# Mutating a nanobody against cyanophage Pam3 gp18

The target is the cyanophage baseplate Pam3 plug gp18 domain-containing protein.

Target sequence: MLAIIPFQGIPNHKFSAKVPIDGGNTLLRFRITYNDLAKYWLVDIYKGDTLVYAGLPLVPGQNILEQVGYLGIGSARIVPRSRVKEQWPSMATLESDWYVLWGDTDAG

Starting nanobody, numbered sequentially along the chain: QLQLVESGGGLVQAGGSLRLSCTASGSASFMGWFRQGPGKEREFVAVIDVDSGSTYYVDSVKGRFTISRDNAKNTLYLQMNSLKSEDTAVYYCAALAPGSNIFDYWGKGTRVTVSS

Here is the predicted structure of the unmutated complex.
């Protein structure tokens, strides 16, 4: 299954989304922060009230959860909405120029 | 309430092509195709951002399937080329509800059978 996760470009923003992963609906909570020194976004991921991963970089390309499939929180990919000149979502462009696809845990 | 009606499914030999259509009764921000093979859970195939035209595909169909949309007809398409037996499934059209992060509107599906 697939969901579109609406990250807002607001540092320290917290929000929840129900995500249809692995045959069920899982409530995930997110806290995003911006590393102003390194110029990229990070996300903390909660399963319910439990922090399951901290400081995950929001970078485009392969599944950003590839190395943590055992956590059972699915897969996530950062995808440009259009032609984007930046390699990574910036402070100003995360919400407007990118979308986040959240799907089932990769088989492998 | 958004209604979705699929068509274009059928029996095709491996290596062949089919084009699926989905007519929508209203507007959506994202539309996509999902499929359910025998004994499997429903899985994502392709999605299009209706406003930008940006598309994304599951890896197993990249280069073989093309999602597109005719805005004037409010119709979503899936062009399926180089079909394989593992593409055999019921294909569902789906749409993202306004203000939602999940696909809430679903068609009844159209069956695609790929014979060897």
């Amino acid at each position: 299954m697939l969901a579109i996760i609406p990250f807002q470009g607001i540092p320290n923003h917290k929000f929840s989304a129900k995500v249809p992963i692995d045959g069920g609906n899982t409530l995930l909570r997110f806290r995003i922060t911006y590393n102003d020194l390194a110029k990229y976004w990070l996300v903390d991921i909660y399963k319910g009230d439990t922090l399951v991963y901290a400081g995950l970089p929001l970078v485009p390309g392969q599944n950003i959860l590839e190395q943590v499939g055992y956590l059972g929180i699915g897969s996530a990919r950062i995808v440009p909405r259009s032609r984007v000149k930046e390699q990574w979502p910036s402070m100003a462009t995360l919400e407007s120029d990118w979308y986040v696809l959240w799907g089932d845990t990769d088989a492998g | 309430q958004l209604q979705l009606v699929e068509s274009g499914g059928g029996l095709v030999q491996a290596g062949g092509s089919l084009r699926l259509s989905c007519t929508a009764s209203g507007s959506a921000s994202f539309m996509g195709w999902f499929r359910q093979g025998p004994g499997k859970e429903r899985e994502f195939v392709a999605v299009i951002d209706v406003d930008s035209g940006s598309t994304y595909y599951v890896d197993s169909v990249k280069g073989r399937f093309t999602i597109s949309r005719d805005n004037a007809k409010n119709t979503l398409y899936l062009q399926m080329n180089s079909l394989k037996s593992e593409d055999t499934a019921v294909y569902y059209c789906a749409a993202l509800a306004p203000g939602s992060n999940i696909f809430d509107y679903w068609g009844k599906g159209t069956r695609v059978t790929v014979s060897s």

The structures here are computed rather than measured, so read every effect on binding as a prediction.

## S52D

What is your call on S52D: keep, cut, or indifferent? Keep; predicted binding improves.

The binder's Ser52 hydrogen-bonds to the backbone of Arg81, in a target loop. Asp52 instead forms salt bridges with target Arg81 and Arg83, so matching this loop's positive charge is the likely benefit. Nearby, binder Ser54 trades its hydrogen bond to the target's Pro80 backbone for bonds to Ser82 and contact with Tyr99. Binder Glu41 loses its hydrogen bond to target Gly23. This mutant becomes the parent sequence.

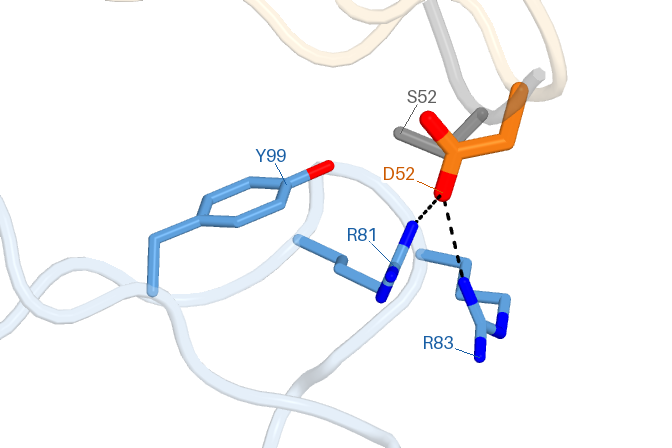
S52D, with the old side chain gray, the new one orange, and target Arg81, Arg83 and Tyr99 blue. These views use one predicted model apiece and draw its polar contacts as dashes; the discussion ignores those that don't recur across predictions.

## I102D

Does the I102D mutant lose affinity for the target? Yes, a great deal is predicted to be lost.

The binder's Ile102 rests against target Pro20, whereas the aspartate mutant has no reliable modelled placement. A charge is probably a poor partner for proline's nonpolar ring. The parent sequence stands.

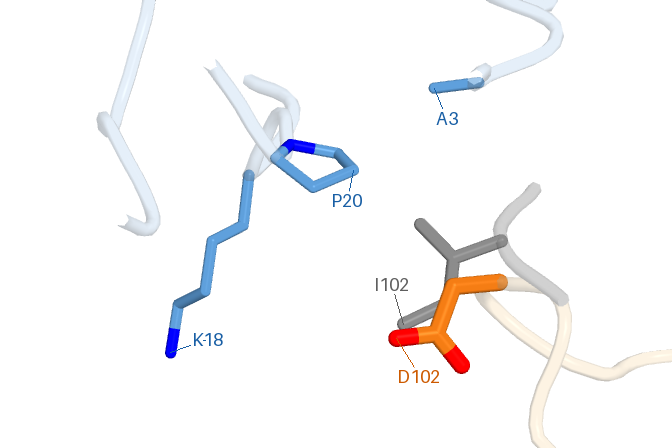
I102D laid onto the parent's pose, with target Ala3, Lys18 and Pro20.

## F30N

Is the F30N mutant a weaker or stronger partner? Far weaker, the prediction says.

The binder's Phe30 lies against target Ile4 and Tyr99. With asparagine, no convincing complex emerges, presumably because a small polar amide cannot cover those side chains as the ring does.

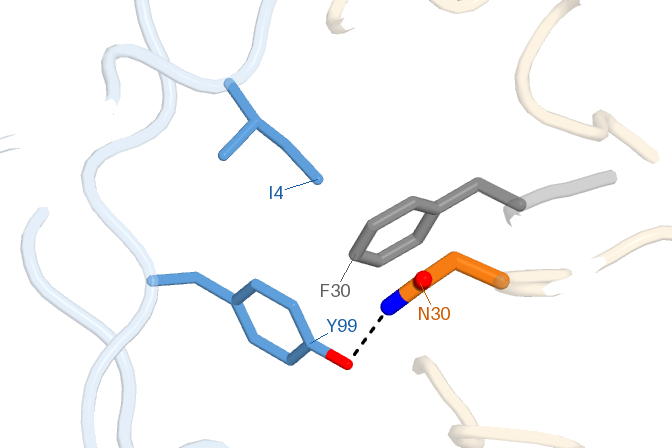
F30N beside target Ile4 and Tyr99.

## D49N

Would you keep D49N, cut it, or be indifferent? Cut it; computed binding worsens sharply.

In the parent sequence, Asp49 forms a salt bridge with target Arg81 and both touches and hydrogen-bonds to Tyr99. The mutant's position on the target is uncertain. Because asparagine has nearly the same shape as aspartate, the missing charge is the natural suspect.

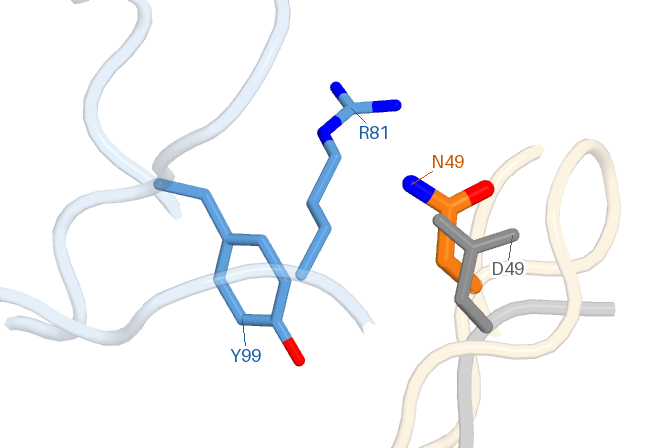
D49N with target Arg81 and Tyr99.

## S54W

Does S54W cost affinity? No, predicted affinity is roughly preserved.

The binder's Ser54 touches target Arg81 and Tyr99 and hydrogen-bonds to Ser82. Trp54 also reaches target Val79 and Leu101, and its hydrogen bonds go to the Pro80 and Arg81 backbone instead. However, binder Asp49 loses its packing against target Tyr99, and binder Tyr56 its hydrogen bond to target Arg77. Gains and losses may cancel, and serine stays.

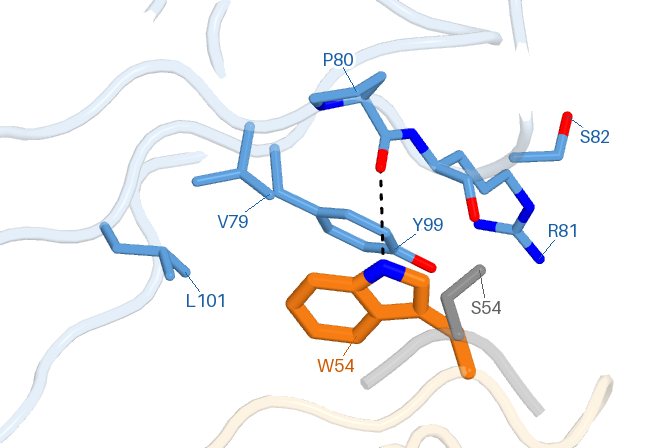
S54W among target Val79, Pro80, Arg81, Ser82, Tyr99 and Leu101.

## Y56W

Does Y56W make a weaker or stronger partner? Weaker, it appears from the model.

The binder's Tyr56 sits against Arg77, Val79 and Leu101 on the target's strands and hydrogen-bonds to Arg77. Trp56 retains target Val79 and Leu101 and picks up Tyr99, but lets go of Arg77. The larger ring seemingly cannot make up for losing the arginine.

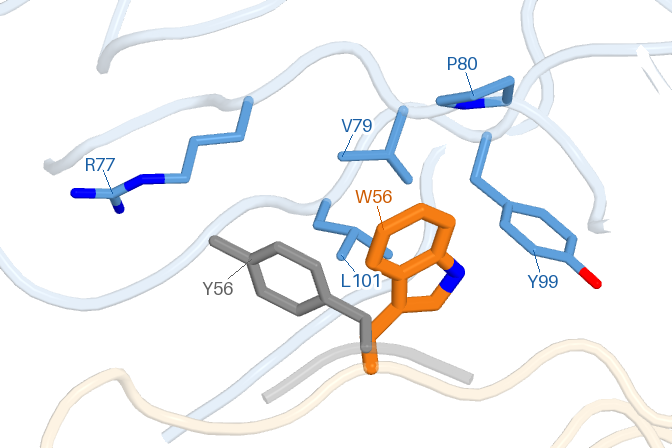
Y56W near target Arg77, Val79, Tyr99 and Leu101.

## Y56D

Give me a call on Y56D: keep, cut, or indifferent? Cut; modelled binding is much worse.

Aspartate could in principle pair with target Arg77, but this mutant finds no dependable binding arrangement. It probably lacks the reach and nonpolar surface that let the binder's tyrosine engage target Arg77, Val79 and Leu101 together.

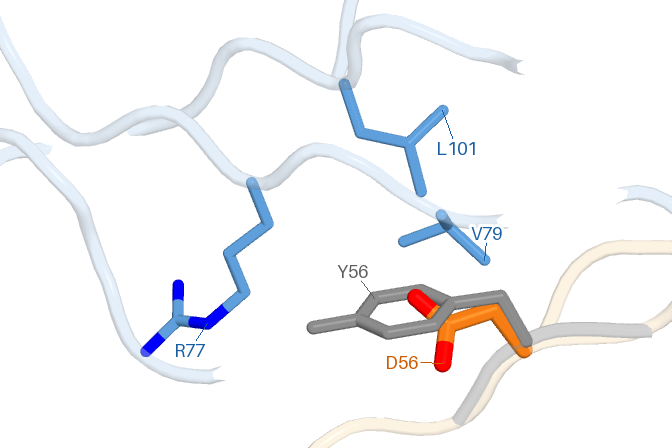
Y56D superimposed on the parent's pose, with target Arg77, Val79 and Leu101.

## F103Y

Does the F103Y mutant give up affinity? Yes, the predicted loss is large.

The binder's Phe103 contacts target Leu2. Tyrosine adds only a hydroxyl, yet the complex can no longer be modelled with confidence. One plausible reading is that this oily patch offers the hydroxyl neither room nor a hydrogen-bond partner.

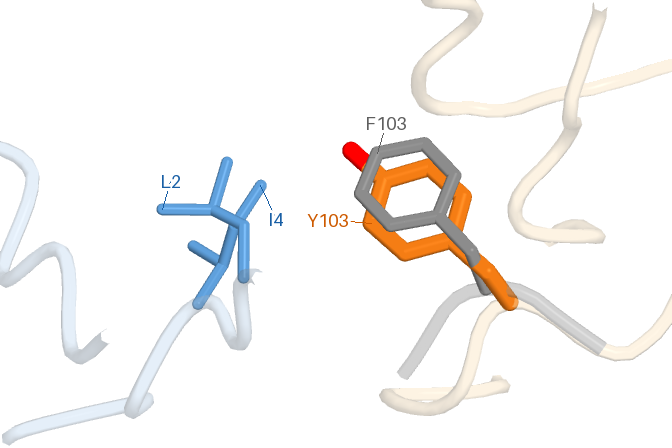
F103Y laid onto the parent's pose, beside target Leu2 and Ile4.

## G53E

Is the G53E mutant weaker or stronger? Apparently neither, by prediction.

Neither Gly53 nor Glu53 of the binder makes lasting contact with the target. Compare the neighbouring Asp52: added negative charge seems to help only where it meets a partner. The parent sequence keeps glycine.

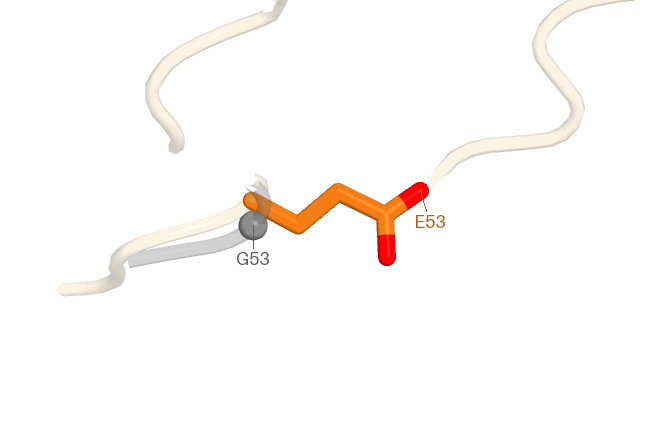
G53E, with no target residue close enough to be drawn.

## F30I

Keep, cut, or indifferent on F30I? Cut; expected binding falls steeply.

Isoleucine is hydrophobic, like the binder's Phe30, but the ring's contacts with target Ile4 and Tyr99 give way to an unresolved binding mode. Being nonpolar is apparently insufficient here, and the length or flat face of phenylalanine may matter too.

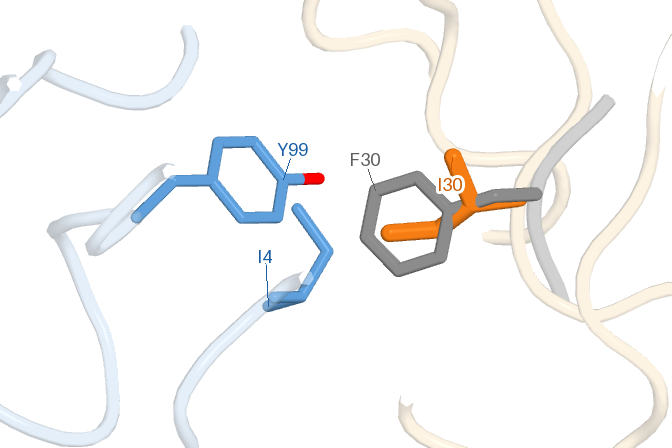
F30I with target Ile4 and Tyr99.

## D104A

Does the D104A mutant lose affinity? Yes, computed affinity drops.

Neither Asp104 nor Ala104 of the binder touches the target consistently. Elsewhere, binder Leu96 loses contact with target Ile4, while binder Asn101 gains a hydrogen bond to the target's Lys18 backbone. The effect may be indirect, through a change in the shape of the binder loop carrying these residues.

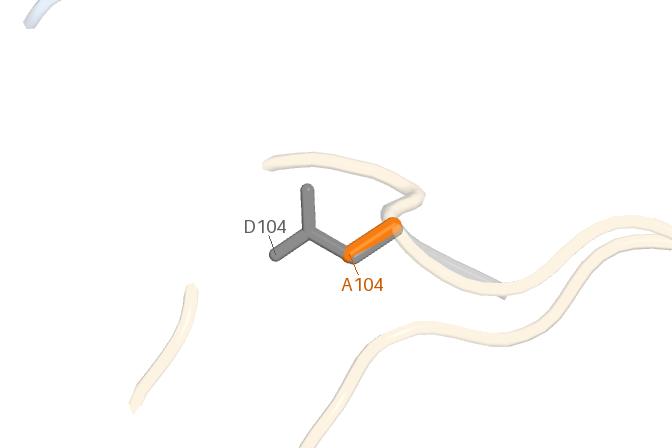
D104A, with no target residue near enough to appear.

## S54N

Is the nanobody a weaker or stronger partner with S54N? Much weaker, according to the prediction.

The binder's Ser54 nestles among target Arg81, Ser82 and Tyr99, but asparagine yields no trustworthy complex. Size alone cannot be the reason, since tryptophan is tolerated. The contacts leave this result unexplained.

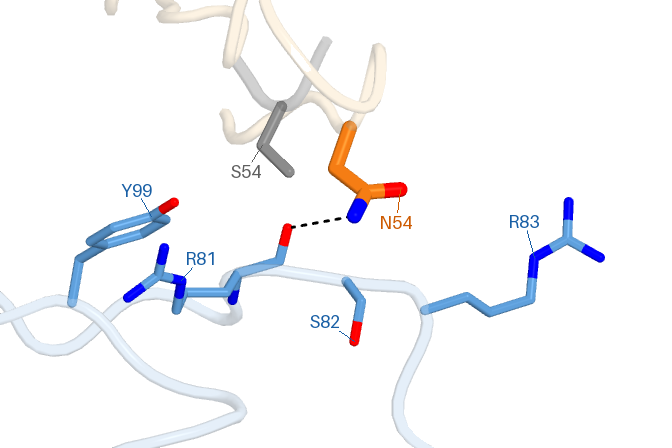
S54N near target Arg81, Ser82, Arg83 and Tyr99.

## F30E

What do you say to F30E: keep, cut, or indifferent? Cut; predicted binding is far poorer.

Glutamate puts a charge where the binder's ring meets target Ile4 and Tyr99, and the mutant cannot be placed reliably. Any attraction to the nearby target Arg81 seems too little to replace the aromatic packing.

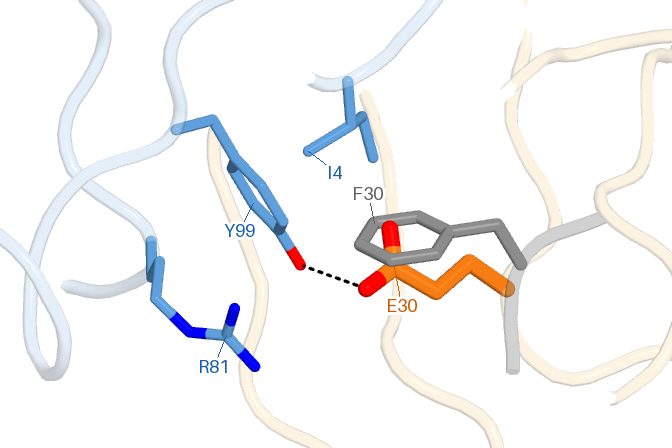
F30E with target Ile4, Arg81 and Tyr99.

## G53H

Is affinity lost with G53H? No, modelled affinity stays about level.

The binder's His53, like the glycine it replaces, forms no persistent contact with the target. Together with G53E, this suggests that a side chain fits here but has little to hold. The mutation is not carried forward.

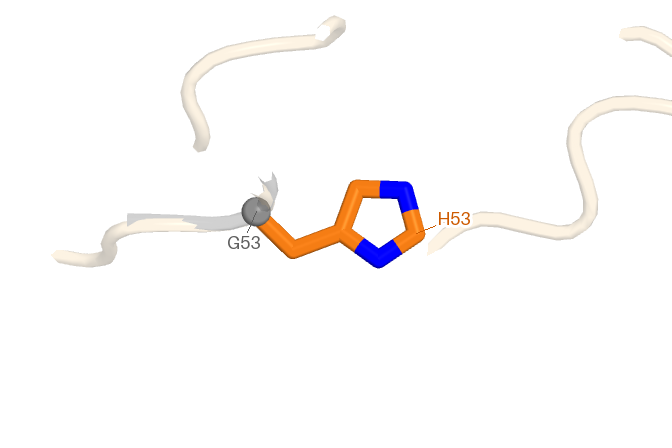
G53H, with no target residue within drawing distance.

## D52W

Is the D52W mutant a weaker or stronger partner? Weaker by a wide margin, in the model.

Tryptophan cannot make the salt bridges that link binder Asp52 to target Arg81 and Arg83, and no clear bound arrangement emerges. Both the lost charge and the added bulk may contribute, and this mutant cannot separate them.

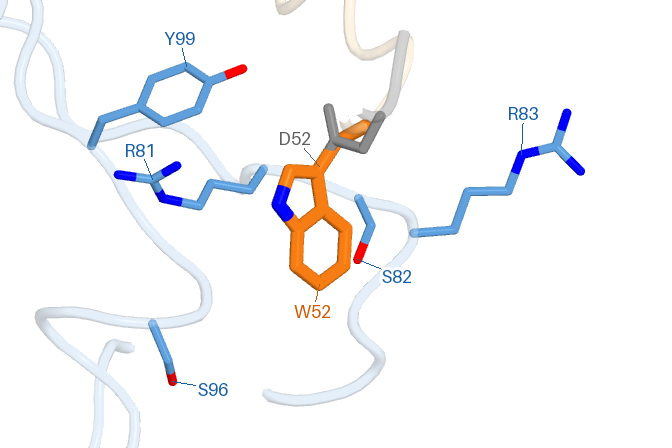
D52W among target Arg81, Ser82, Arg83, Ser96 and Tyr99.

## S54F

Your call on S54F: keep, cut, or indifferent? Indifferent; predicted binding is essentially flat.

The binder's Phe54 leans on target Val79 and Tyr99, giving up serine's contact with Arg81 and hydrogen bonds to Ser82. Binder Asp52 gains a hydrogen bond to target Tyr99. As with tryptophan, the exchange looks even, so the parent sequence retains serine.

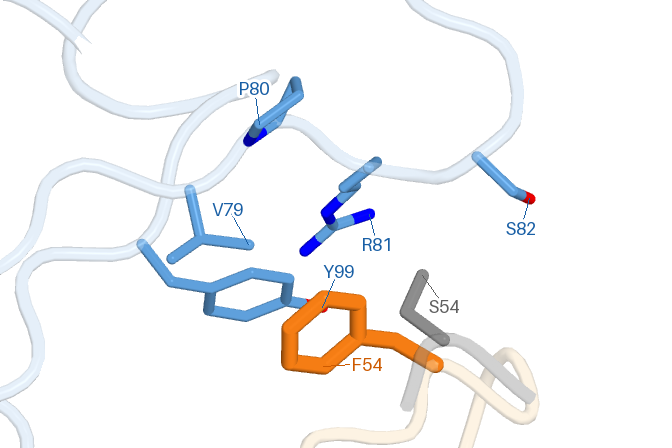
S54F beside target Val79, Pro80, Arg81, Ser82 and Tyr99.

## L96T

Does L96T reduce affinity for the target? Yes, it is predicted to fall heavily.

The binder's Leu96 presses against target Ile4, while the threonine mutant has no well-defined fit. Shorter and more polar, threonine probably leaves that hydrophobic side chain poorly covered.

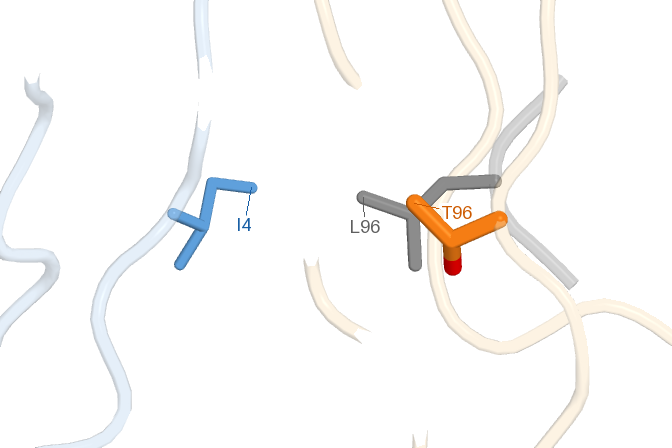
L96T next to target Ile4.

## N101D

Does N101D leave the nanobody a weaker or stronger partner? Far weaker, the computation suggests.

The binder's Asn101 shares a backbone-to-backbone hydrogen bond with target Ile4. Aspartate has the same backbone, yet the mutant gives no credible complex. That points to the side chain, whose charge may be unwelcome beside this nonpolar stretch of the target.

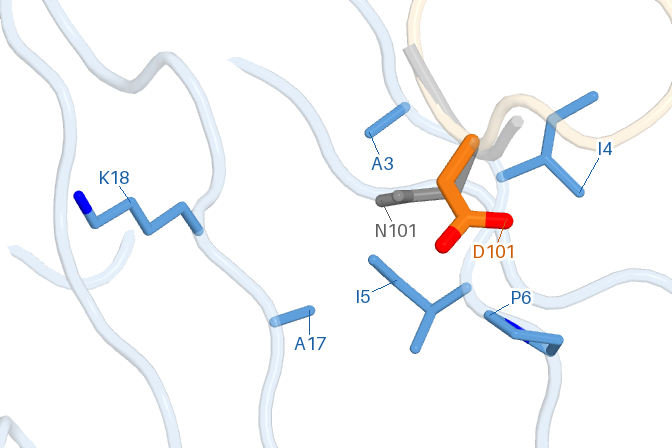
N101D near target Ala3, Ile4, Ile5, Pro6, Ala17 and Lys18.

## N101I

Give me a call on N101I: keep, cut, or indifferent? Keep; predicted binding improves.

The binder's Ile101 preserves the backbone hydrogen bond to target Ile4 and adds packing against Ile4 and Pro6. A nonpolar side chain seems to use surface that asparagine leaves unused, which also fits the poor result with aspartate. The mutation joins the parent sequence.

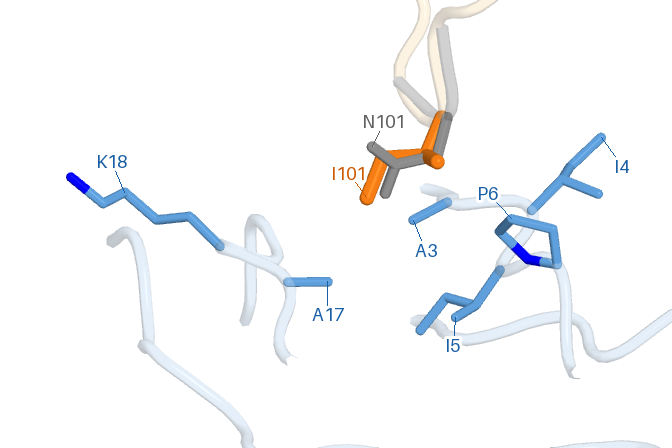
N101I near target Ala3, Ile4, Ile5, Pro6, Ala17 and Lys18.

## What does this target want from a binder?

The best design overall carries S52D and N101I: QLQLVESGGGLVQAGGSLRLSCTASGSASFMGWFRQGPGKEREFVAVIDVDDGSTYYVDSVKGRFTISRDNAKNTLYLQMNSLKSEDTAVYYCAALAPGSIIFDYWGKGTRVTVSS

It is predicted to bind far better than the starting nanobody, although confidence in its modelled interface is only moderate. In this complex, binder Asp52 pairs with target Arg81 and hydrogen-bonds to Tyr99, and its earlier salt bridge to Arg83 is no longer seen.

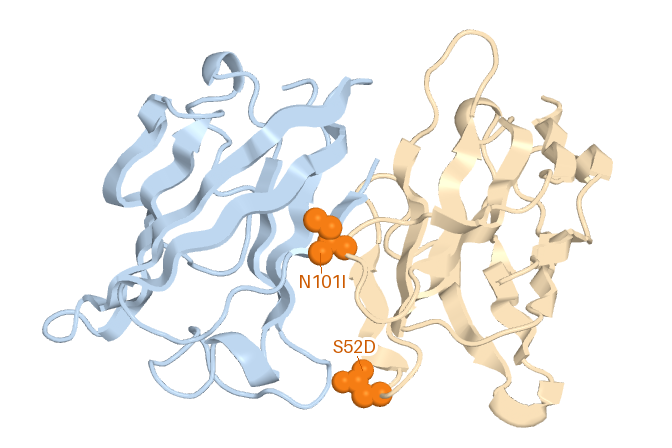
The whole final complex, with the target pale blue, the binder pale orange, and the S52D and N101I side chains as orange spheres.

The predictions favor nonpolar cover for the target's N-terminal stretch. Around target Ile4, that means phenylalanine at binder position 30, leucine at 96, and isoleucine at 101, which combines packing with a backbone hydrogen bond. Binder Phe103 covers target Leu2, and binder Ile102 meets the nearby target Pro20. Binder Phe34, Arg42, Phe44 and Trp106 also contact target Met1 or Leu2, but their preferences are untested.

At the target's Arg81 loop, the predictions favor negative charge, supplied by aspartates at binder positions 49 and 52. Beside them, they favor tyrosine at 56, which hydrogen-bonds to target Arg77 while covering Val79 and Leu101. Binder position 53 accepts glutamate or histidine, and 54 accepts tryptophan or phenylalanine, without clear gain.

The predictions argue against adding polarity or charge at binder positions 30, 96, 102 and 103, placing aspartate at 56 or 101, and removing the aspartates at 49, 52 or even 104, which has no steady partner on the target. They also warn against trusting chemical resemblance: F30I, D49N, S54N, Y56W and F103Y all look conservative, and each is predicted to weaken binding.